# Fitting a helical minibinder to a Fis-like protein

The binder covers a mostly helical surface on a putative Fis-like DNA-binding protein from Pseudomonadota. A strip of nonpolar side chains runs along this surface, with an acidic patch at one end and a glutamine on its flank.

Target sequence: MAKSGGKKAPQKKQIKKSAESISHCVERALDNYFEDMDGHDPANIYELVLSQTEKPMLEVVLRQAQGNITKSAEILGINRATLRKKLKKYDLE

Starting sequence of the 75-residue minibinder: SPERFLRAEINLMKVILYVLLALLEQMGFEGIAAQGAAKLDAVEEASENDGMSYEETLKKMKEVRDFLFEEVAKQ

Predicted starting complex, target first:
């Protein structure tokens, strides 16, 4: 019965737990990752996480902006040069 | 040992999934995010309760990631 609640939210109800930020879930998972690595060299965590999350974000924003780079950069809150570098990195331009 | 590193890899995949879910939600794709979250919860529950190996758990989490990529591509 207390599957999702017992392990991921040993405290209160899961409904109230939805107010717990995703950042706390990320922190907990990263803490567990480093604990299991037990001092071994970690992977390129930044690039592994960023490339698998940033790429789909850029794809959606480009689609919403109908391919307009200036509009996409505006939506993302970054300058156009930075966006073009990221698009080139992911082979999206 | 292999088991510990598989467990570490599972937790890194969780980070990726949590960030993806948060991004999709923020970008207005709450339905896709809700579906992904439900799938992730099911994998975690099965891992804890059904004796699923770490290898199978990681495989299923990668399937959730791929589902999210595919749904994003359809948008």
């Amino acid at each position: 019965m207390a599957k999702s609640g017992g392990k991921k939210a040993p405290q209160k109800k899961q409904i109230k737990k939805s107010a717990e930020s995703i950042s706390h879930c990320v922190e907990r998972a990263l803490d567990n990752y480093f604990e299991d690595m037990d001092g071994h060299d970690p992977a390129n965590i930044y690039e592994l996480v960023l490339s698998q999350t940033e790429k789909p974000m850029l794809e959606v924003v480009l689609r919403q902006a109908q391919g307009n780079i200036t509009k996409s950069a505006e939506i993302l809150g970054i300058n156009r040069a930075t966006l073009r570098k990221k698009l080139k990195k992911y082979d999206l331009e | 040992s292999p088991e510990r590193f598989l467990r570490a890899e599972i937790n890194l995949m969780k980070v990726i999934l949590y960030v993806l879910l948060a991004l999709l939600e923020q970008m207005g794709f709450e339905g896709i995010a809700a579906q992904g979250a439900a799938k992730l919860d099911a994998v975690e529950e099965a891992s804890e309760n059904d004796g699923m190996s770490y290898e199978e758990t990681l495989k299923k989490m990668k399937e959730v990631r791929d589902f999210l990529f595919e749904e994003v591509a359809k948008q």

All structures and effects described here come from computation, not experiment. The binder lays its first helix along the strip, while its third helix supplies contacts at the edge. Each mutant is compared with the parent sequence, meaning the best design up to that point.

## The edge of the site and the central strip

E48D+V72A changes binder Glu48, which has no lasting contact with the target, and Val72, which rests on target Val60 and hydrogen-bonds through its backbone to target Arg63. The pair is predicted to be neutral, and the parent sequence stays. Ala72 gives up the Val60 contact but keeps the backbone bond, suggesting that the valine side chain adds little.

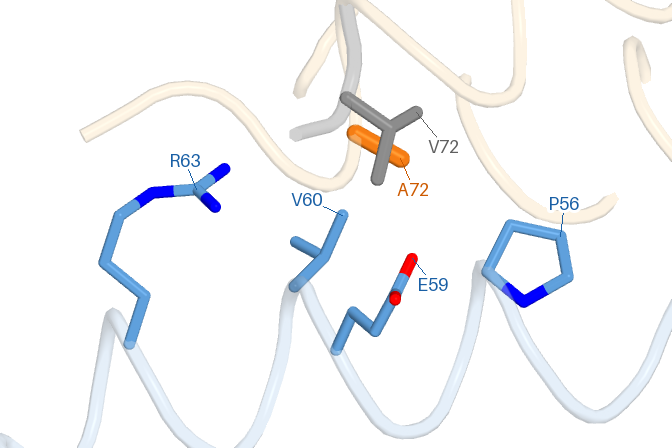
V72A beside target Pro56, Val60 and Arg63, with the old side chain gray, the new one orange and the target's residues blue. Here and below, any dashes link polar atoms that lie close in one sampled model; only those that persist from model to model count as bonds in the text.

In N11K+M27Q, the binder gives up Asn11, which lies against target Asn32 and Tyr33, and Met27, which meets target Met57. This mutant ranks far worse, and the model cannot place it reliably. A new charge beside the tyrosine or a polar amide beside the methionine could be responsible.

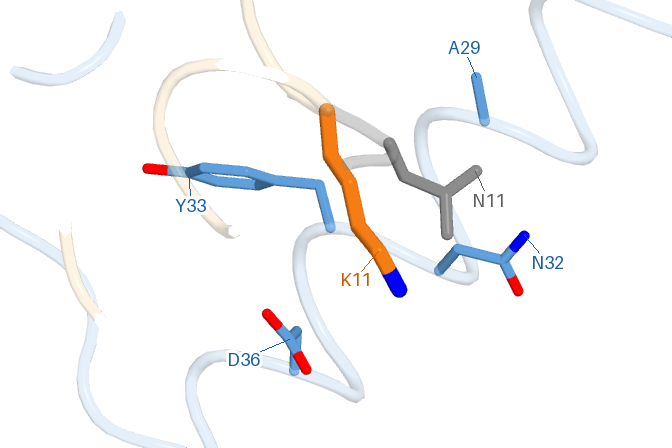
N11K among target Ala29, Asn32, Tyr33 and Asp36.

E44W+V72D replaces binder Glu44, which makes no regular contact, and returns to Val72 on target Val60. By the model, the mutant is far less likely to bind. No clear binding geometry emerges. Since alanine is tolerated at position 72, a charge near Val60 is a likelier problem than the missing valine, though the tryptophan may also contribute.

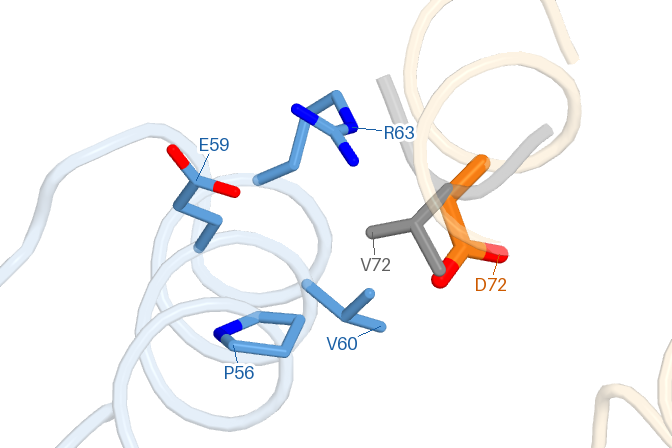
V72D superimposed on the parent's pose, near target Pro56, Glu59, Val60 and Arg63.

V19N+V72R puts the opposite charge at that spot and also changes binder Val19, which sits on target Thr53. The combination is predicted to be strongly deleterious, with an uncertain position on the target. Charge may again be unwelcome at 72, and burying an asparagine at 19 would cost it hydrogen bonds to water.

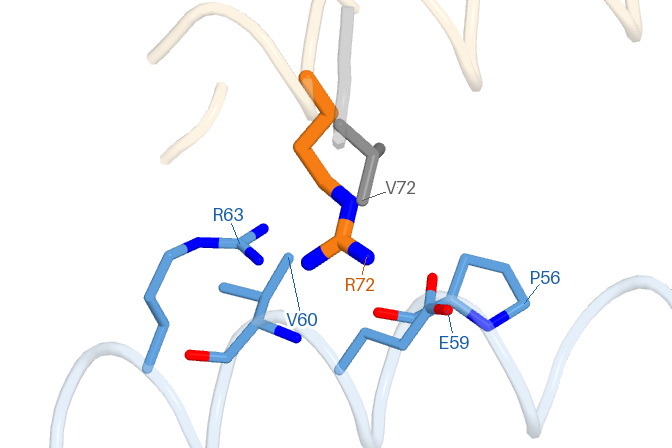
V72R superimposed on the parent's pose, near target Glu59, Val60 and Arg63.

K14Y+V15L alters two binder neighbours: Lys14 grazes target Ala29, while Val15 nestles among target Ala29, Leu30 and Val49. The mutant ranks worse and has no dependable docked structure. Leucine is nonpolar like valine, so its greater size may be the difficulty, although the tyrosine's effect cannot be separated out.

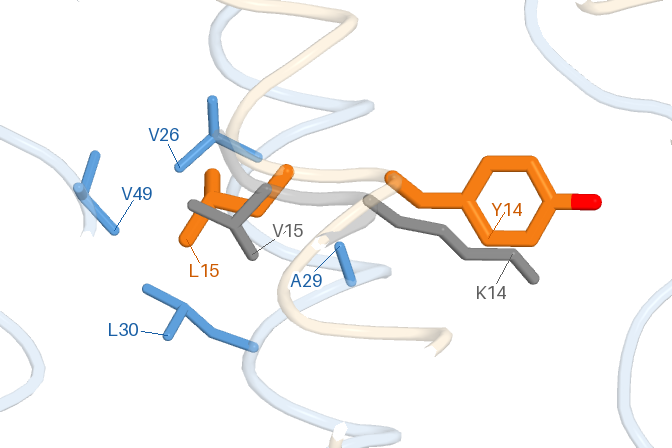
K14Y+V15L with target Val26, Ala29, Leu30 and Val49.

## Around the flanking glutamine and the acidic patch

F5L+M13W replaces binder Phe5, which touches target Met37 and His40, and Met13, which has no consistent partner. This mutant is expected to be a stronger binder and becomes the parent sequence. Leu5 keeps the Met37 contact, and Trp13 reaches target Gln52. Binder Arg4 trades packing against target Asp36 for a hydrogen bond to the backbone of target Glu35. The broad tryptophan ring plausibly helps by covering more surface, but neither change is tested alone.

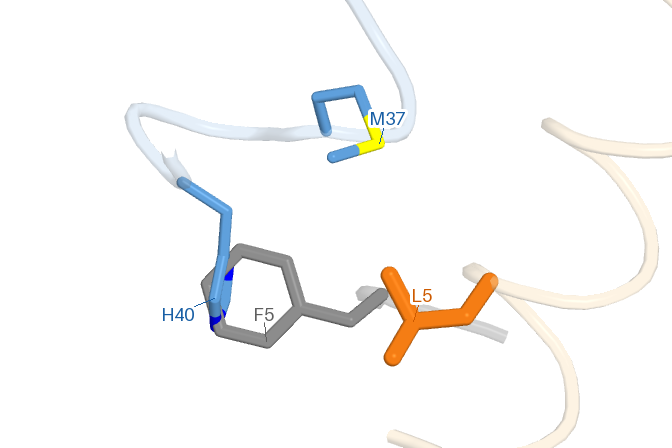
F5L next to target Met37 and His40.

L12F+Q75L changes binder Leu12, seated against target Tyr33 and Ile45, and Gln75, which only brushes target Gln64. It ranks far worse, with no trustworthy placement. A rigid phenyl ring may not fit the space that leucine occupies.

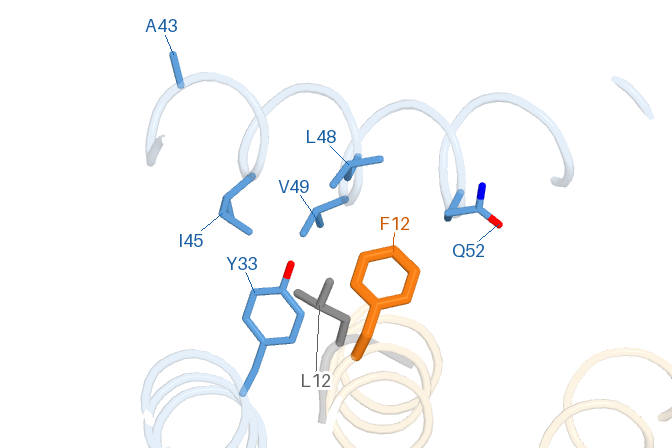
L12F surrounded by target Tyr33, Ile45, Leu48 and Val49.

In I16Q+E45R, the old binder residues are Ile16, lying on target Val49 and Gln52, and Glu45, which has no stable contact. The prediction is deleterious. Gln16 keeps both neighbours, adds target Leu48 and hydrogen-bonds to Gln52, but binder Trp13 and Arg65 lose their own contacts with that glutamine. The new bond probably fails to repay those losses and the burial of a polar group.

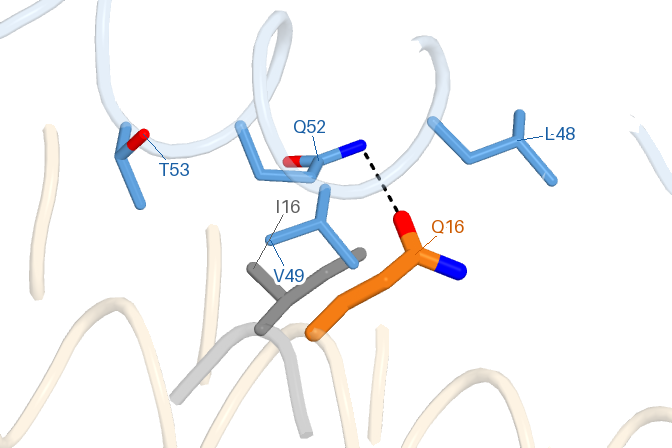
I16Q with target Leu48, Val49, Gln52 and Thr53.

R4H+A8K removes binder Arg4, which bonds to the target's Glu35 backbone and forms a salt bridge with its Asp36, and Ala8, tucked against target Tyr33 and Met37. A much weaker binder is expected. The model settles on no clear arrangement. Histidine is shorter than arginine and mostly uncharged, while lysine may be too long for the alanine's niche.

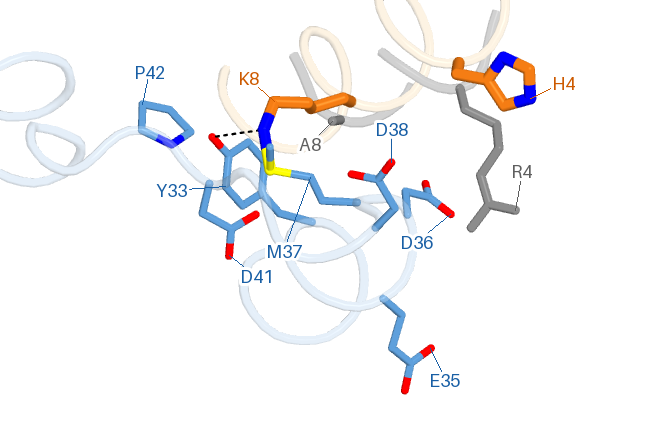
R4H+A8K facing target Tyr33, Glu35, Asp36, Met37 and Asp38.

R7K+N49T changes binder Arg7, salt-bridged to target Asp36, and Asn49, hydrogen-bonded to target Lys13. The mutant ranks about level with the parent sequence and is not kept. Both interactions disappear, but Lys7 still touches Asp36, and binder Arg4, Ala8 and Asn11 gain contacts with it. These may make up the difference.

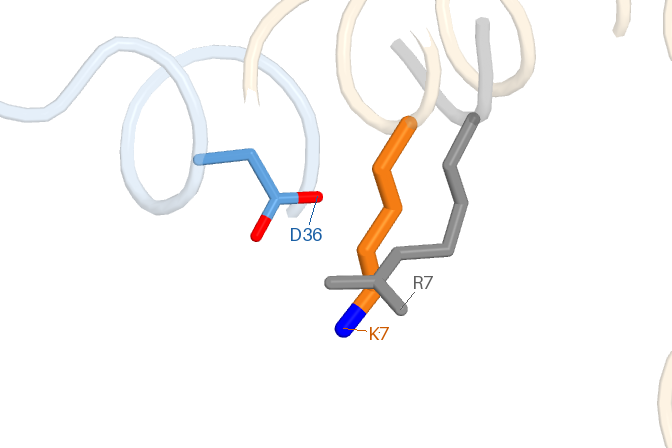
R7K beside target Asp36.

## Along the nonpolar strip

V19L+F69E alters binder Val19, on target Val49 and Thr53, and Phe69, on target Pro56. Binding becomes far less likely by the model, which finds no convincing complex. Glutamate is a poor substitute for a ring lying against proline, and leucine may crowd position 19.

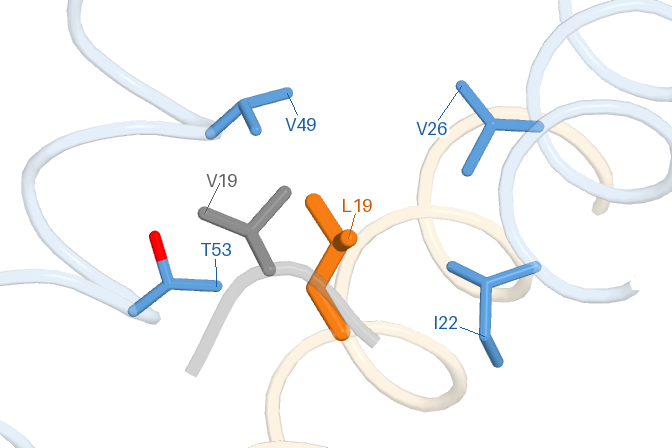
V19L among target Ile22, Val26, Val49 and Thr53.

V15M+L20T replaces binder Val15, which contacts target Val26, Leu30 and Val49, and Leu20, which contacts target Thr53. The effect is predicted to be strongly deleterious, and the binder's placement is unresolved. As with leucine, a longer side chain at 15 may hold the helix away from the target, while threonine at 20 offers less nonpolar surface and favors helices less.

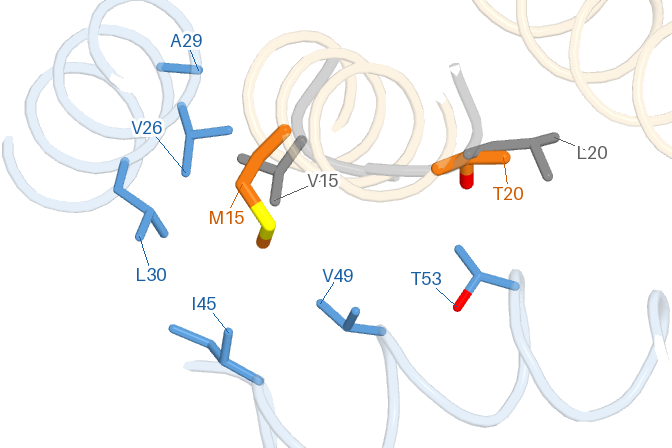
V15M+L20T with target Val26, Leu30, Val49 and Thr53.

M27L+F29M exchanges binder Met27, on target Met57, and Phe29, a loop residue with no persistent contact in this parent sequence. The pair is predicted to be beneficial and is carried forward. Leu27 touches both Met57 and Val60 of the target, and Met29 skims Val60. Together with the earlier glutamine mutant, this suggests that position 27 suits a nonpolar side chain, though both results involve a second change.

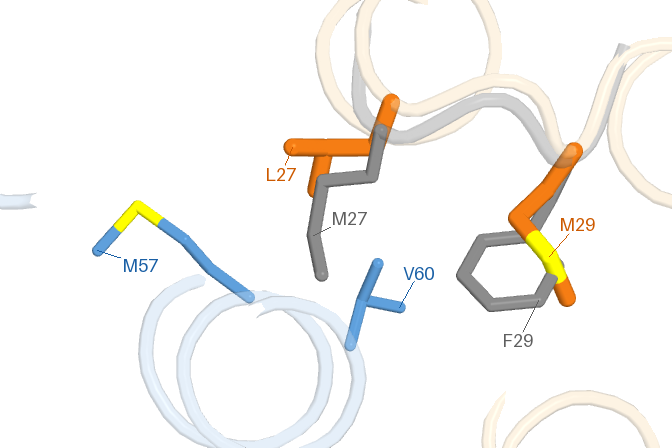
M27L+F29M near target Met57 and Val60, with the previous binder superimposed on the new pose.

A22G+L68M involves binder Ala22, in glancing contact with target Ile22, and Leu68, which has no regular target partner. The mutant ranks better and becomes the parent sequence. Neither new residue gains a contact. Elsewhere, binder Val19 picks up target Val49, while binder Val15 and Leu23 lose target Val26 and Thr53, respectively. These shifts do not explain the improvement.

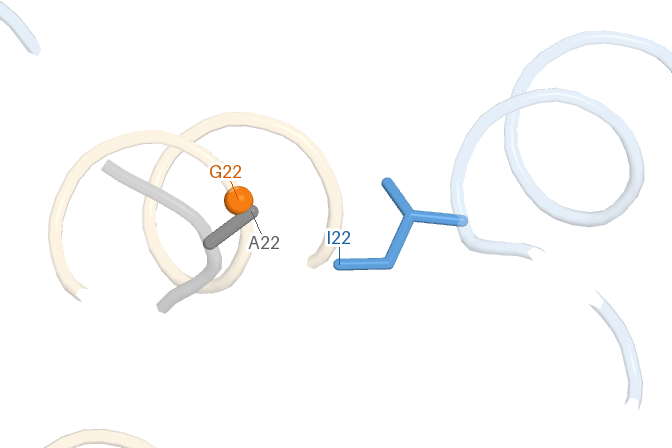
A22G beside target Ile22.

## Polar contacts at the margins

R4E+Q75D reverses the charge of binder Arg4, which now bridges to target Asp36 and Asp38 and bonds to the Glu35 backbone. It also replaces binder Gln75, lightly touching target Arg63. This mutant is expected to be a far weaker binder. Glu4 retains only a faint contact with Asp36, whereas Asp75 sits much as glutamine does. Lost salt bridges and repulsion from the acidic patch are the likely causes.

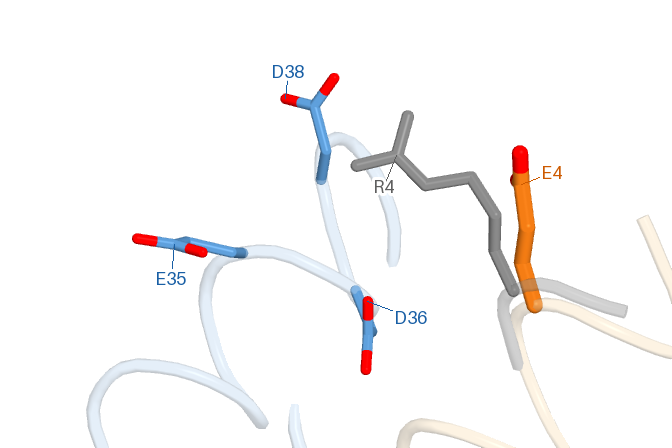
R4E facing target Glu35, Asp36 and Asp38.

W13M+F69Y changes binder Trp13, on target Gln52, and Phe69, on target Gln52, Lys55 and Pro56. It ranks worse. Tyr69 adds a hydrogen bond to the Gln52 backbone but loses Lys55, and Met13 hardly reaches Gln52. The result fits a useful role for tryptophan at 13, although the tyrosine may share the blame.

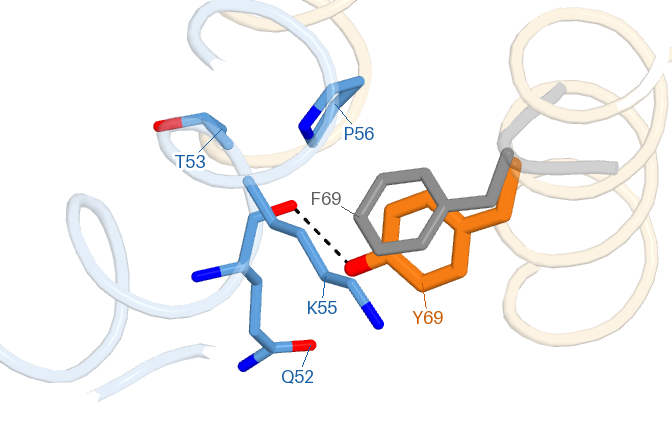
F69Y with target Gln52, Thr53, Lys55 and Pro56.

## The interface as a whole

The best design carries F5L+M13W+A22G+M27L+F29M+L68M. It ranks far better than the starting sequence, and its interface is predicted with confidence.

Final sequence: SPERLLRAEINLWKVILYVLLGLLEQLGMEGIAAQGAAKLDAVEEASENDGMSYEETLKKMKEVRDFMFEEVAKQ

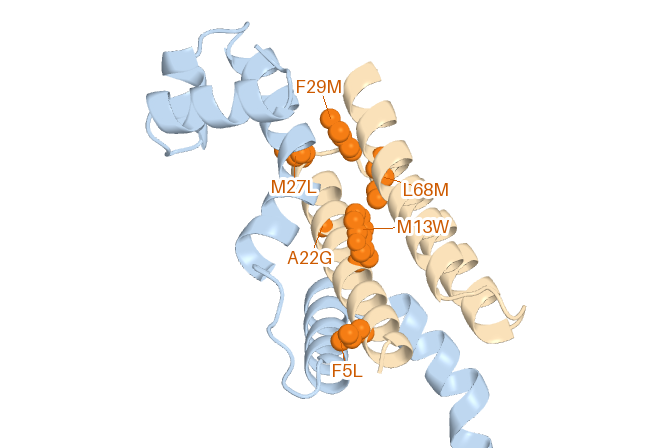
The final complex, with the target pale blue, the binder pale orange and the side chains that differ from the start as orange spheres.

The predictions favor a closely fitted nonpolar face on the binder's first helix, though paired changes make each position's role an inference. That face has small Ala8, compact Val15 and Val19, and aliphatic Leu12, Ile16 and Leu20. Leucines at 5 and 27 extend it to target Met37 at one end and Met57 and Val60 at the other. Beside it, the favored binder has Trp13 and Arg65 on target Gln52, Phe69 on target Pro56, and a positive Arg4 facing the acidic patch. Binder positions 7 and 72 appear more forgiving, accepting lysine and alanine, respectively.

The predictions disfavor larger side chains at binder positions 8, 12, 15 and 19, polar ones at 16, 19, 20 and 27, charges at 69 and 72, and an acid at 4. They also argue against giving up existing packing around target Gln52 to gain a new hydrogen bond.